Side-chain substitutions in a minibinder against a bacterial anti-sigma factor antagonist

A lone tyrosine was the only aromatic residue at the site examined on the target, a bacterial anti-sigma factor antagonist. It shared a mostly helical surface with leucines, isoleucines, serines and lysines. All structures were computed, and the effect of each substitution was inferred from a modelled interface rather than measured.

Target sequence: MEIKSNLENGVLHVSIIGAVDNEKAEELKALFQELLQKDFTEAVFDLTYVPFITSSGIGKFLIFYKNVMSKGKKMRVQGINSNLLELFKSIKLDQLFPIEP

Starting 87-residue minibinder: PTPEEKAFAKESLKLVNEVIALLDAGKDKEAEDVADKIFAKADEHLEKTGNQPLADRILQKLLAITNPELREEAREFAAQFGVKLNL

Predicted structure:
Amino acid sequence: MEIKSNLENGVLHVSIIGAVDNEKAEELKALFQELLQKDFTEAVFDLTYVPFITSSGIGKFLIFYKNVMSKGKKMRVQGINSNLLELFKSIKLDQLFPIEP
Amino acid sequence: PTPEEKAFAKESLKLVNEVIALLDAGKDKEAEDVADKIFAKADEHLEKTGNQPLADRILQKLLAITNPELREEAREFAAQFGVKLNL
Repeated sequence: MEIKSNLENGVLHVSIIGAVDNEKAEELKALFQELLQKDFTEAVFDLTYVPFITSSGIGKFLIFYKNVMSKGKKMRVQGINSNLLELFKSIKLDQLFPIEP
Repeated sequence: PTPEEKAFAKESLKLVNEVIALLDAGKDKEAEDVADKIFAKADEHLEKTGNQPLADRILQKLLAITNPELREEAREFAAQFGVKLNL
């Protein structure tokens, strides 16, 4: 798993490359804590190259969402494949933040 | 559900109450650590049983902490396993 981030004009662009298994979810936790310290108004996650995510990985997105909302910030997800979109919808993440293929 | 699935659900829902209590106490870091245990248990349970809908239902109950619209359903779900969620 590789993660690239770029902050431009108040928008934090985060690209995740590779599967998010249980071991990689631990890496996400540390990264997300670091990203929350950055001065952004919106975080955009690009999941184009993510074939699957475990429950631990999804949990890290939930924690990030809670922290983003507490600071009055926004997040969204784009580039998600149909299997992951169905998974995110099954737990109703699409009702919390925008999720686009 | 099997006795193992009932035990998993009951234990996981008790951990949700721990997350709620820690958040109410302002202990956000500790709450995140307990939530990590819930996520890990869900992945382990899914590997052993293949019961994705149950694991998904447990993760949804964490959303009820921040989403009042989900709280009634979450309480009803937890009650099936003998757990009262302190939402």

Each trial was compared with the parent, meaning the best design up to that point.

With D56T/Q60M installed in trial 1, the design was predicted to be an inferior binder. Both positions lay in binder helix 3. Neither the starting design nor the variant could be placed reliably on the target, so contacts offered no explanation.

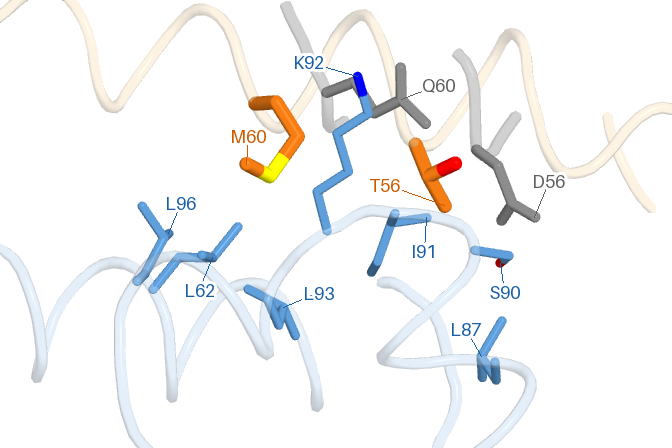
D56T/Q60M with target residues including Ser90, Ile91 and Lys92, showing old side chains in gray, new ones in orange and the target's residues in blue. Each close-up shows one of several predicted models, with close polar atoms joined by dashes; the text counts only contacts that most of the models share.

When edited by D28W in trial 2, the binder was expected to bind less strongly. A bulky aromatic ring replaced a carboxylate in helix 2, but the binding mode remained uncertain and the loss could not be traced to a contact.

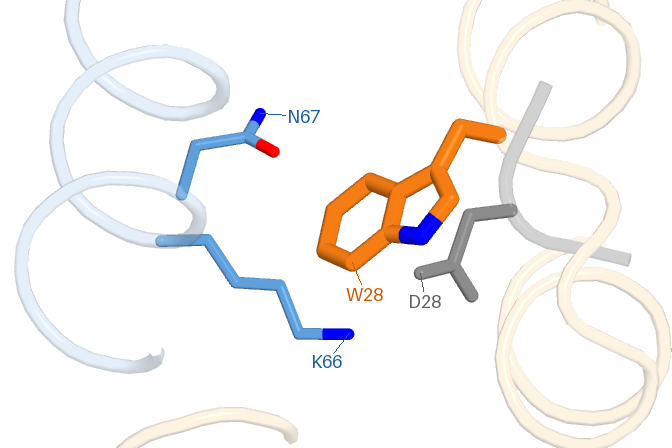
D28W with target Lys66 and Asn67.

Where A55V was made in trial 3, predicted affinity climbed. The complex now had a defined arrangement, in which Val55 of binder helix 3 just grazed target Ser55. So marginal a contact did not explain the gain. This variant became the parent.

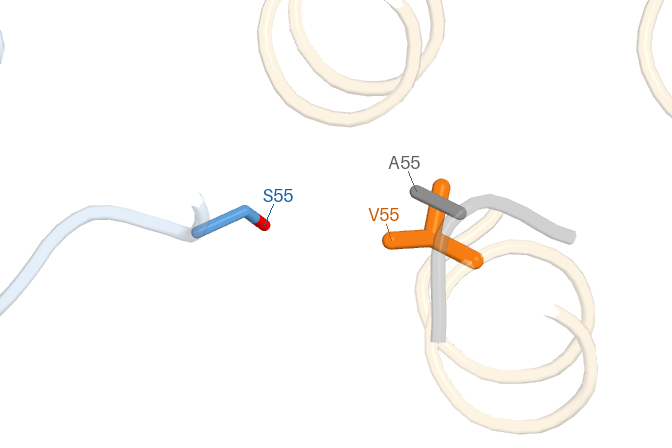
A55V with target Ser55.

In trial 4, D43Q appeared highly detrimental to modelled binding. Asp43, in binder helix 2, had rested against target Thr54 and Ser55 and formed hydrogen bonds with both the backbone and side chains of Ser55 and Ser56. With glutamine, no reliable complex emerged. A short carboxylate probably suited this cluster of donors better than a longer, neutral amide.

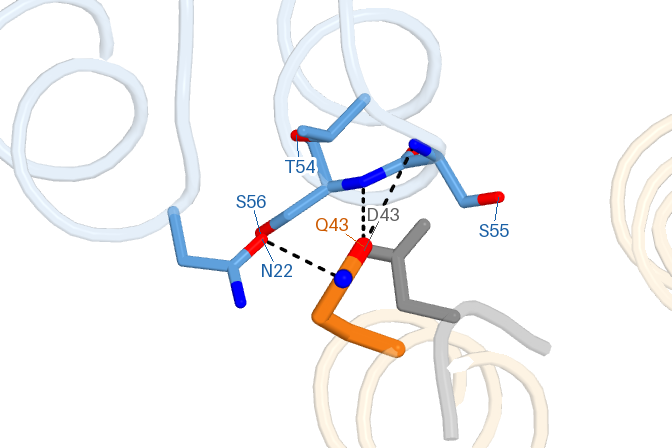
D43Q with target Asn22, Thr54, Ser55 and Ser56.

For Q52I in trial 5, the prediction was that binding deteriorated sharply. Gln52, in binder helix 3, had only brushed target Leu87, yet the isoleucine variant lost its defined placement. The contacts did not account for an effect this large.

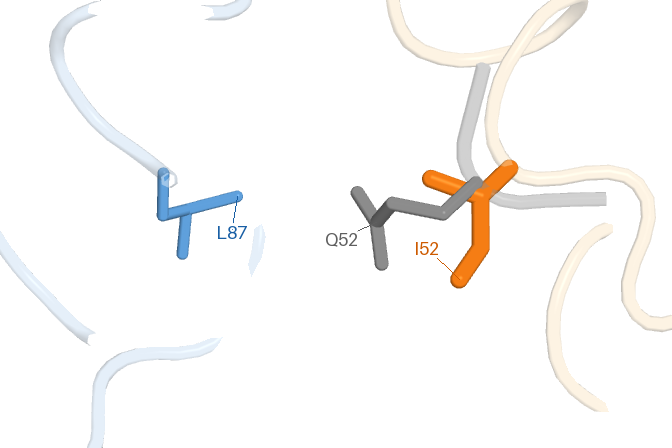
Q52I with target Leu87.

With Q60H installed in trial 6, the design was predicted to be a far inferior binder. Gln60, in binder helix 3, had hydrogen-bonded to the backbone of target Ser90 while lying against Ile91 and Lys92. The variant could not be positioned with confidence, perhaps because a rigid imidazole lacked the reach of the flexible amide.

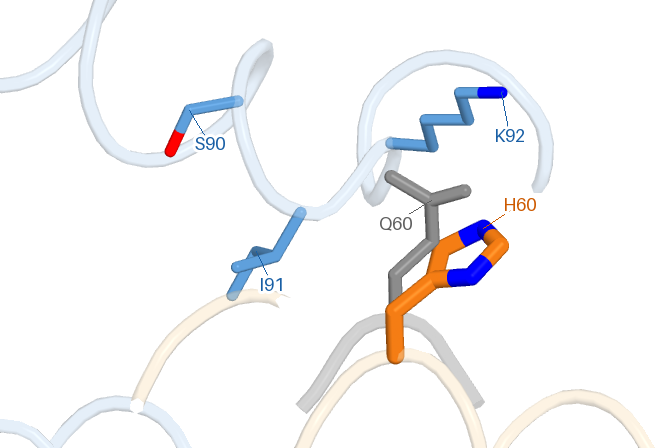
Q60H with target Ser90, Ile91 and Lys92.

When edited by L59S in trial 7, the binder was expected to bind much less strongly. Leu59, in binder helix 3, had packed against target Ile91, and the serine variant had no settled binding mode. A small polar side chain was presumably a poor cover for the nonpolar isoleucine.

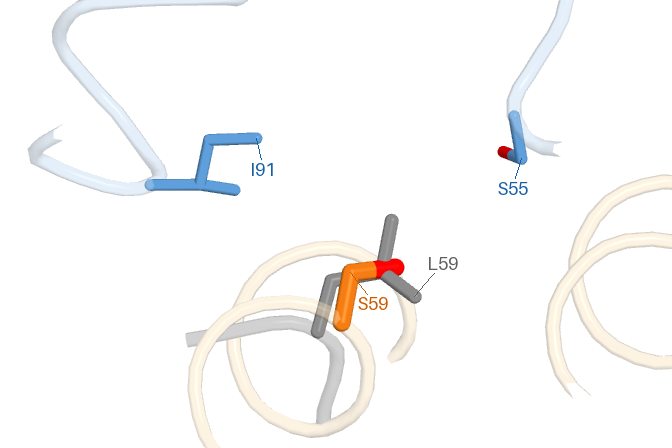
L59S with target Ser55 and Ile91.

Where D33E/L59H was made in trial 8, predicted affinity fell steeply. In the parent, Asp33 of helix 2 formed a salt bridge with target Lys29, and binder Leu59 met target Ile91. The variant gave no dependable structure. Glutamate kept the charge whereas histidine put a polar ring at a hydrophobic contact, but their effects were not separated.

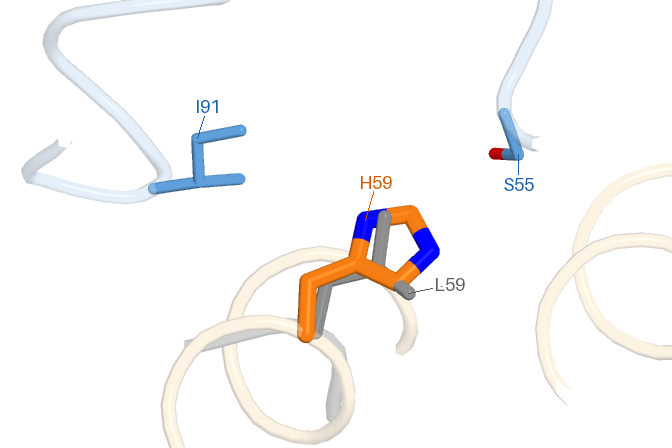
L59H with target Ser55 and Ile91.

In trial 9, T66L appeared highly beneficial to modelled binding. Thr66, in binder helix 3, had made no consistent contact, whereas leucine reached target Tyr65 and Lys66. Binder Asn67 also gained a hydrogen bond to target Gln95. The longer, nonpolar side chain probably helped by covering part of the tyrosine ring and the aliphatic stem of the lysine. The parent now carried A55V/T66L.

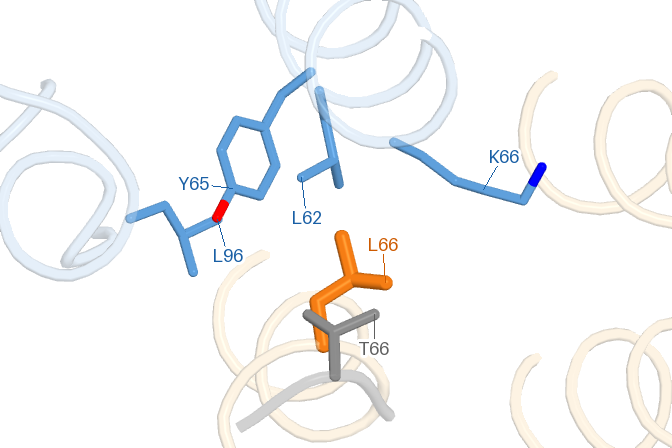
T66L with target Leu62, Tyr65, Lys66 and Leu96.

For A40N/L70Q in trial 10, computed binding deteriorated greatly. In binder helix 2, Asn40 formed a hydrogen bond with target Ser56, which alanine had scarcely reached. In helix 4, binder position 70 exchanged packing against target Lys92 for a hydrogen bond to Gln95. Binder Leu63 also lost target Lys92, and binder Phe39 shifted from target Ser56 to Ser55. The new hydrogen bonds may not have repaid the lost packing and the cost of desolvating two amides, although neither substitution was tested alone.

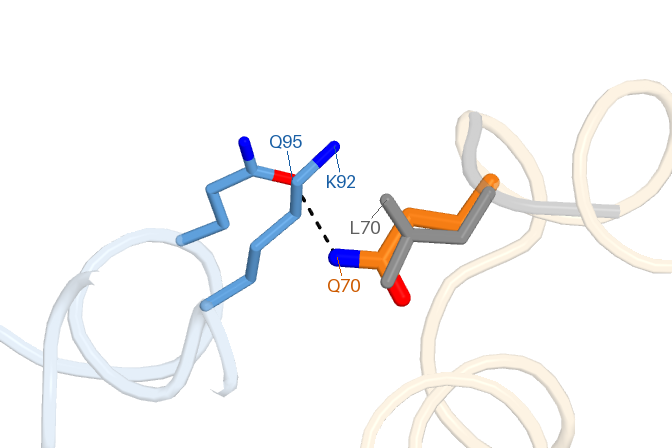
L70Q with target Lys92 and Gln95.

With D56N/L62P installed in trial 11, the design was predicted to be a superior binder. In binder helix 3, Asn56 kept the hydrogen bond to target Ser90 and the contact with Ile91, but no longer packed against Ser90. Binder Pro62, like the leucine before it, only skimmed target Leu62. Binder Phe39 moved from target Ser56 to Ser55, and the hydrogen bond from binder Asn67 switched to the backbone of target Gln95. Both substitutions were carried forward.

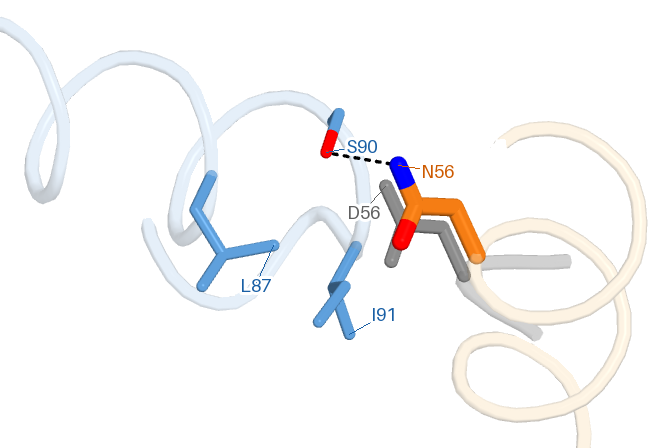
D56N with target Leu87, Ser90 and Ile91.

When edited by N56D in trial 12, the binder was expected to bind about as strongly. Aspartate kept the hydrogen bond to target Ser90 and the contact with Ile91, and regained packing against Ser90. This reversal pointed to L62P as the likely source of the preceding gain. Proline may have adjusted the shape of helix 3, but its own faint contact offered no explanation. The parent kept Asn56.

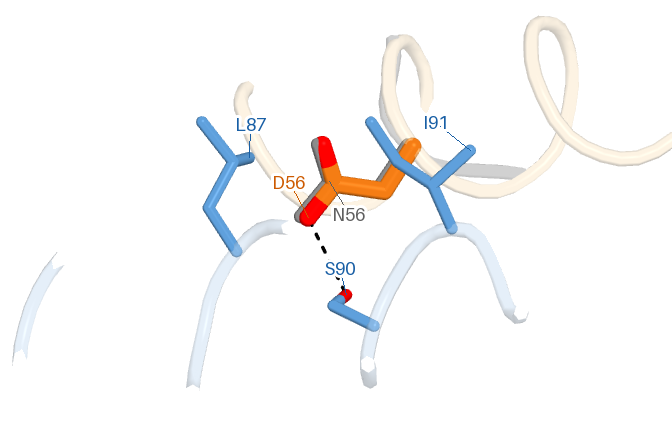
N56D with target Leu87, Ser90 and Ile91.

Where Q60W was made in trial 13, predicted affinity dropped sharply. Tryptophan still lay against target Ile91 and Lys92, and binder Leu70 gained contact with that lysine, but the hydrogen bond to the target Ser90 backbone disappeared. Together with the histidine result, this suggested that the position needed a well-placed donor as well as packing.

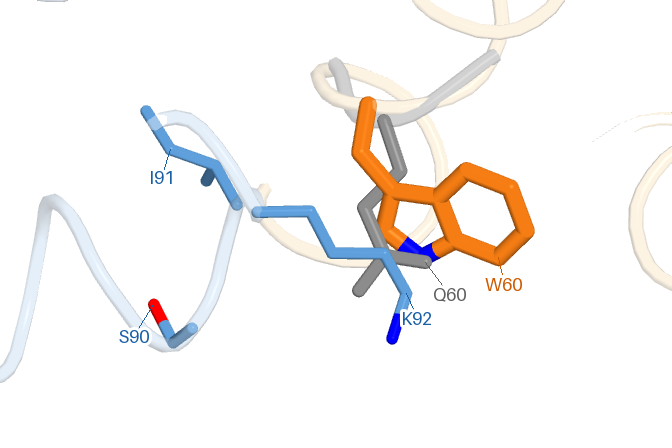
Q60W with target Ser90, Ile91 and Lys92.

In trial 14, L59A/L66W appeared detrimental to modelled binding. Binder Ala59 retained target Ile91 but lost Ser55. The parent's Leu66 by now touched target Leu62, Tyr65, Lys66 and Leu96, of which tryptophan kept only Leu62 and Lys66. Binder Asp43 and Leu70 gained contacts with target Asn22 and Lys92, respectively, and binder Asn67 bonded to the side chain of target Gln95 instead of its backbone. Poorer packing at either substituted position could have caused the decline.

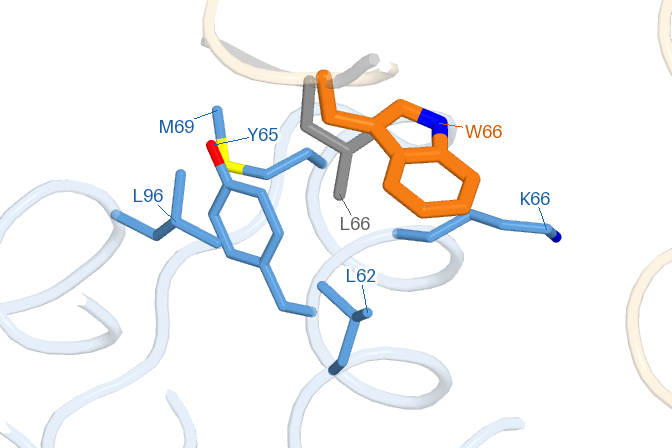
L66W with target Leu62, Tyr65, Lys66, Met69 and Leu96.

For N56W in trial 15, the prediction was that binding deteriorated severely. Tryptophan spread across target Ser55, Ile58, Leu87 and Ile91 but gave up the hydrogen bond to Ser90. Binder Phe39 and Asp43 gained backbone hydrogen bonds with target Ser55, while Asp43 lost target Thr54 and binder Leu59 lost target Ser55. The large ring probably disturbed its neighbours as well as removing a polar link that both asparagine and aspartate had supplied.

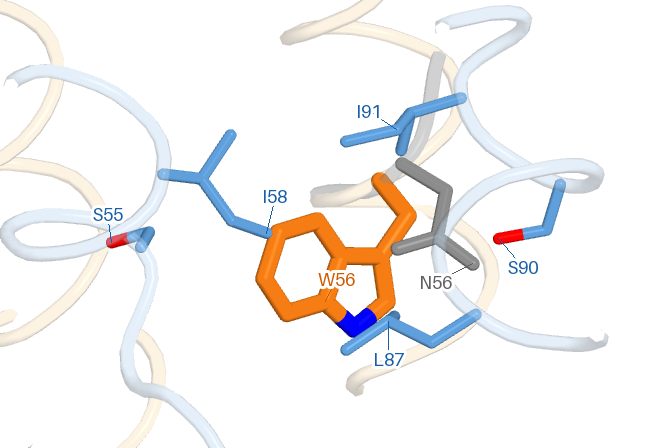
N56W with target Ser55, Ile58, Leu87, Ser90 and Ile91.

With N67P installed in trial 16, the design was predicted to be a much poorer binder. At this binder loop position, proline preserved the contact with target Leu96 but, having no donor, lost the hydrogen bond to the Gln95 backbone. Binder Glu32 lost its salt bridge to target Lys66, which binder Leu23 now touched, and binder Asp43 lost target Thr54. These distant changes suggested that the stiffer loop had also altered how the binder sat.

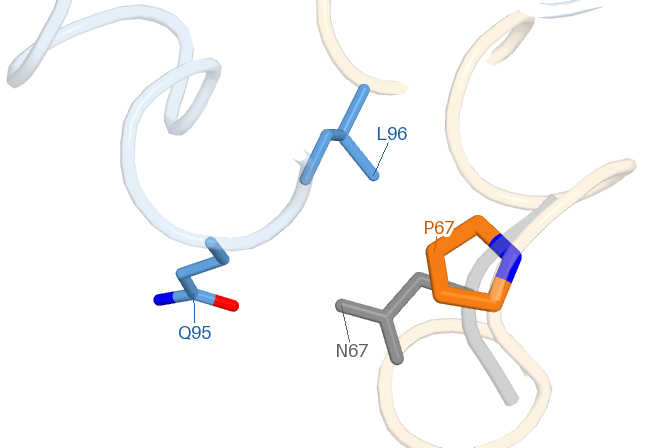
N67P with target Gln95 and Leu96.

The best design overall was that of trial 11, carrying A55V/D56N/L62P/T66L. It was predicted to bind far better than the starting design, and its interface was modelled with confidence.

Final sequence: PTPEEKAFAKESLKLVNEVIALLDAGKDKEAEDVADKIFAKADEHLEKTGNQPLVNRILQKPLAILNPELREEAREFAAQFGVKLNL

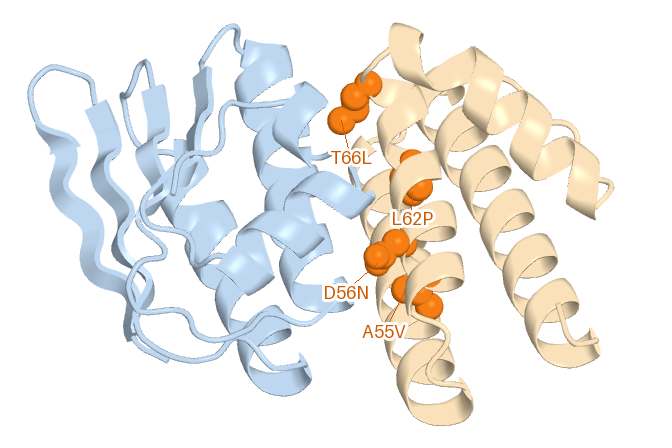
The whole final complex, with the target in pale blue, the binder in pale orange and side chains that differ from the start as orange spheres.

The predictions favored a binder with a hydrophobic centre and well-fitted polar contacts around it. Binder Phe39 covered target Ser55, Ile58, Gly59 and Leu62, while three binder leucines extended the nonpolar surface: Leu59 on target Ile91, Leu63 on target Leu62, Lys92, Leu93 and Leu96, and Leu66 on the patch around target Tyr65. Hydrogen bonds came from a short carboxylate at binder position 43 to target Ser55 and Ser56, asparagine or aspartate at 56 to target Ser90, glutamine at 60 to the backbone of that serine, and asparagine at 67 to the backbone of target Gln95. On binder helix 2, Asp28 and Glu32 paired with target Lys66, Asp33 with target Lys29, and Asp36 with target Lys29 and Lys60.

The predictions also favored binder Gln52, Val55 and probably Pro62, for reasons their contacts did not reveal. They argued against polar residues at binder position 59, tryptophan at 28, 56 or 60, and replacements that sacrificed the hydrogen bonds to the target backbone made by positions 43, 60 and 67.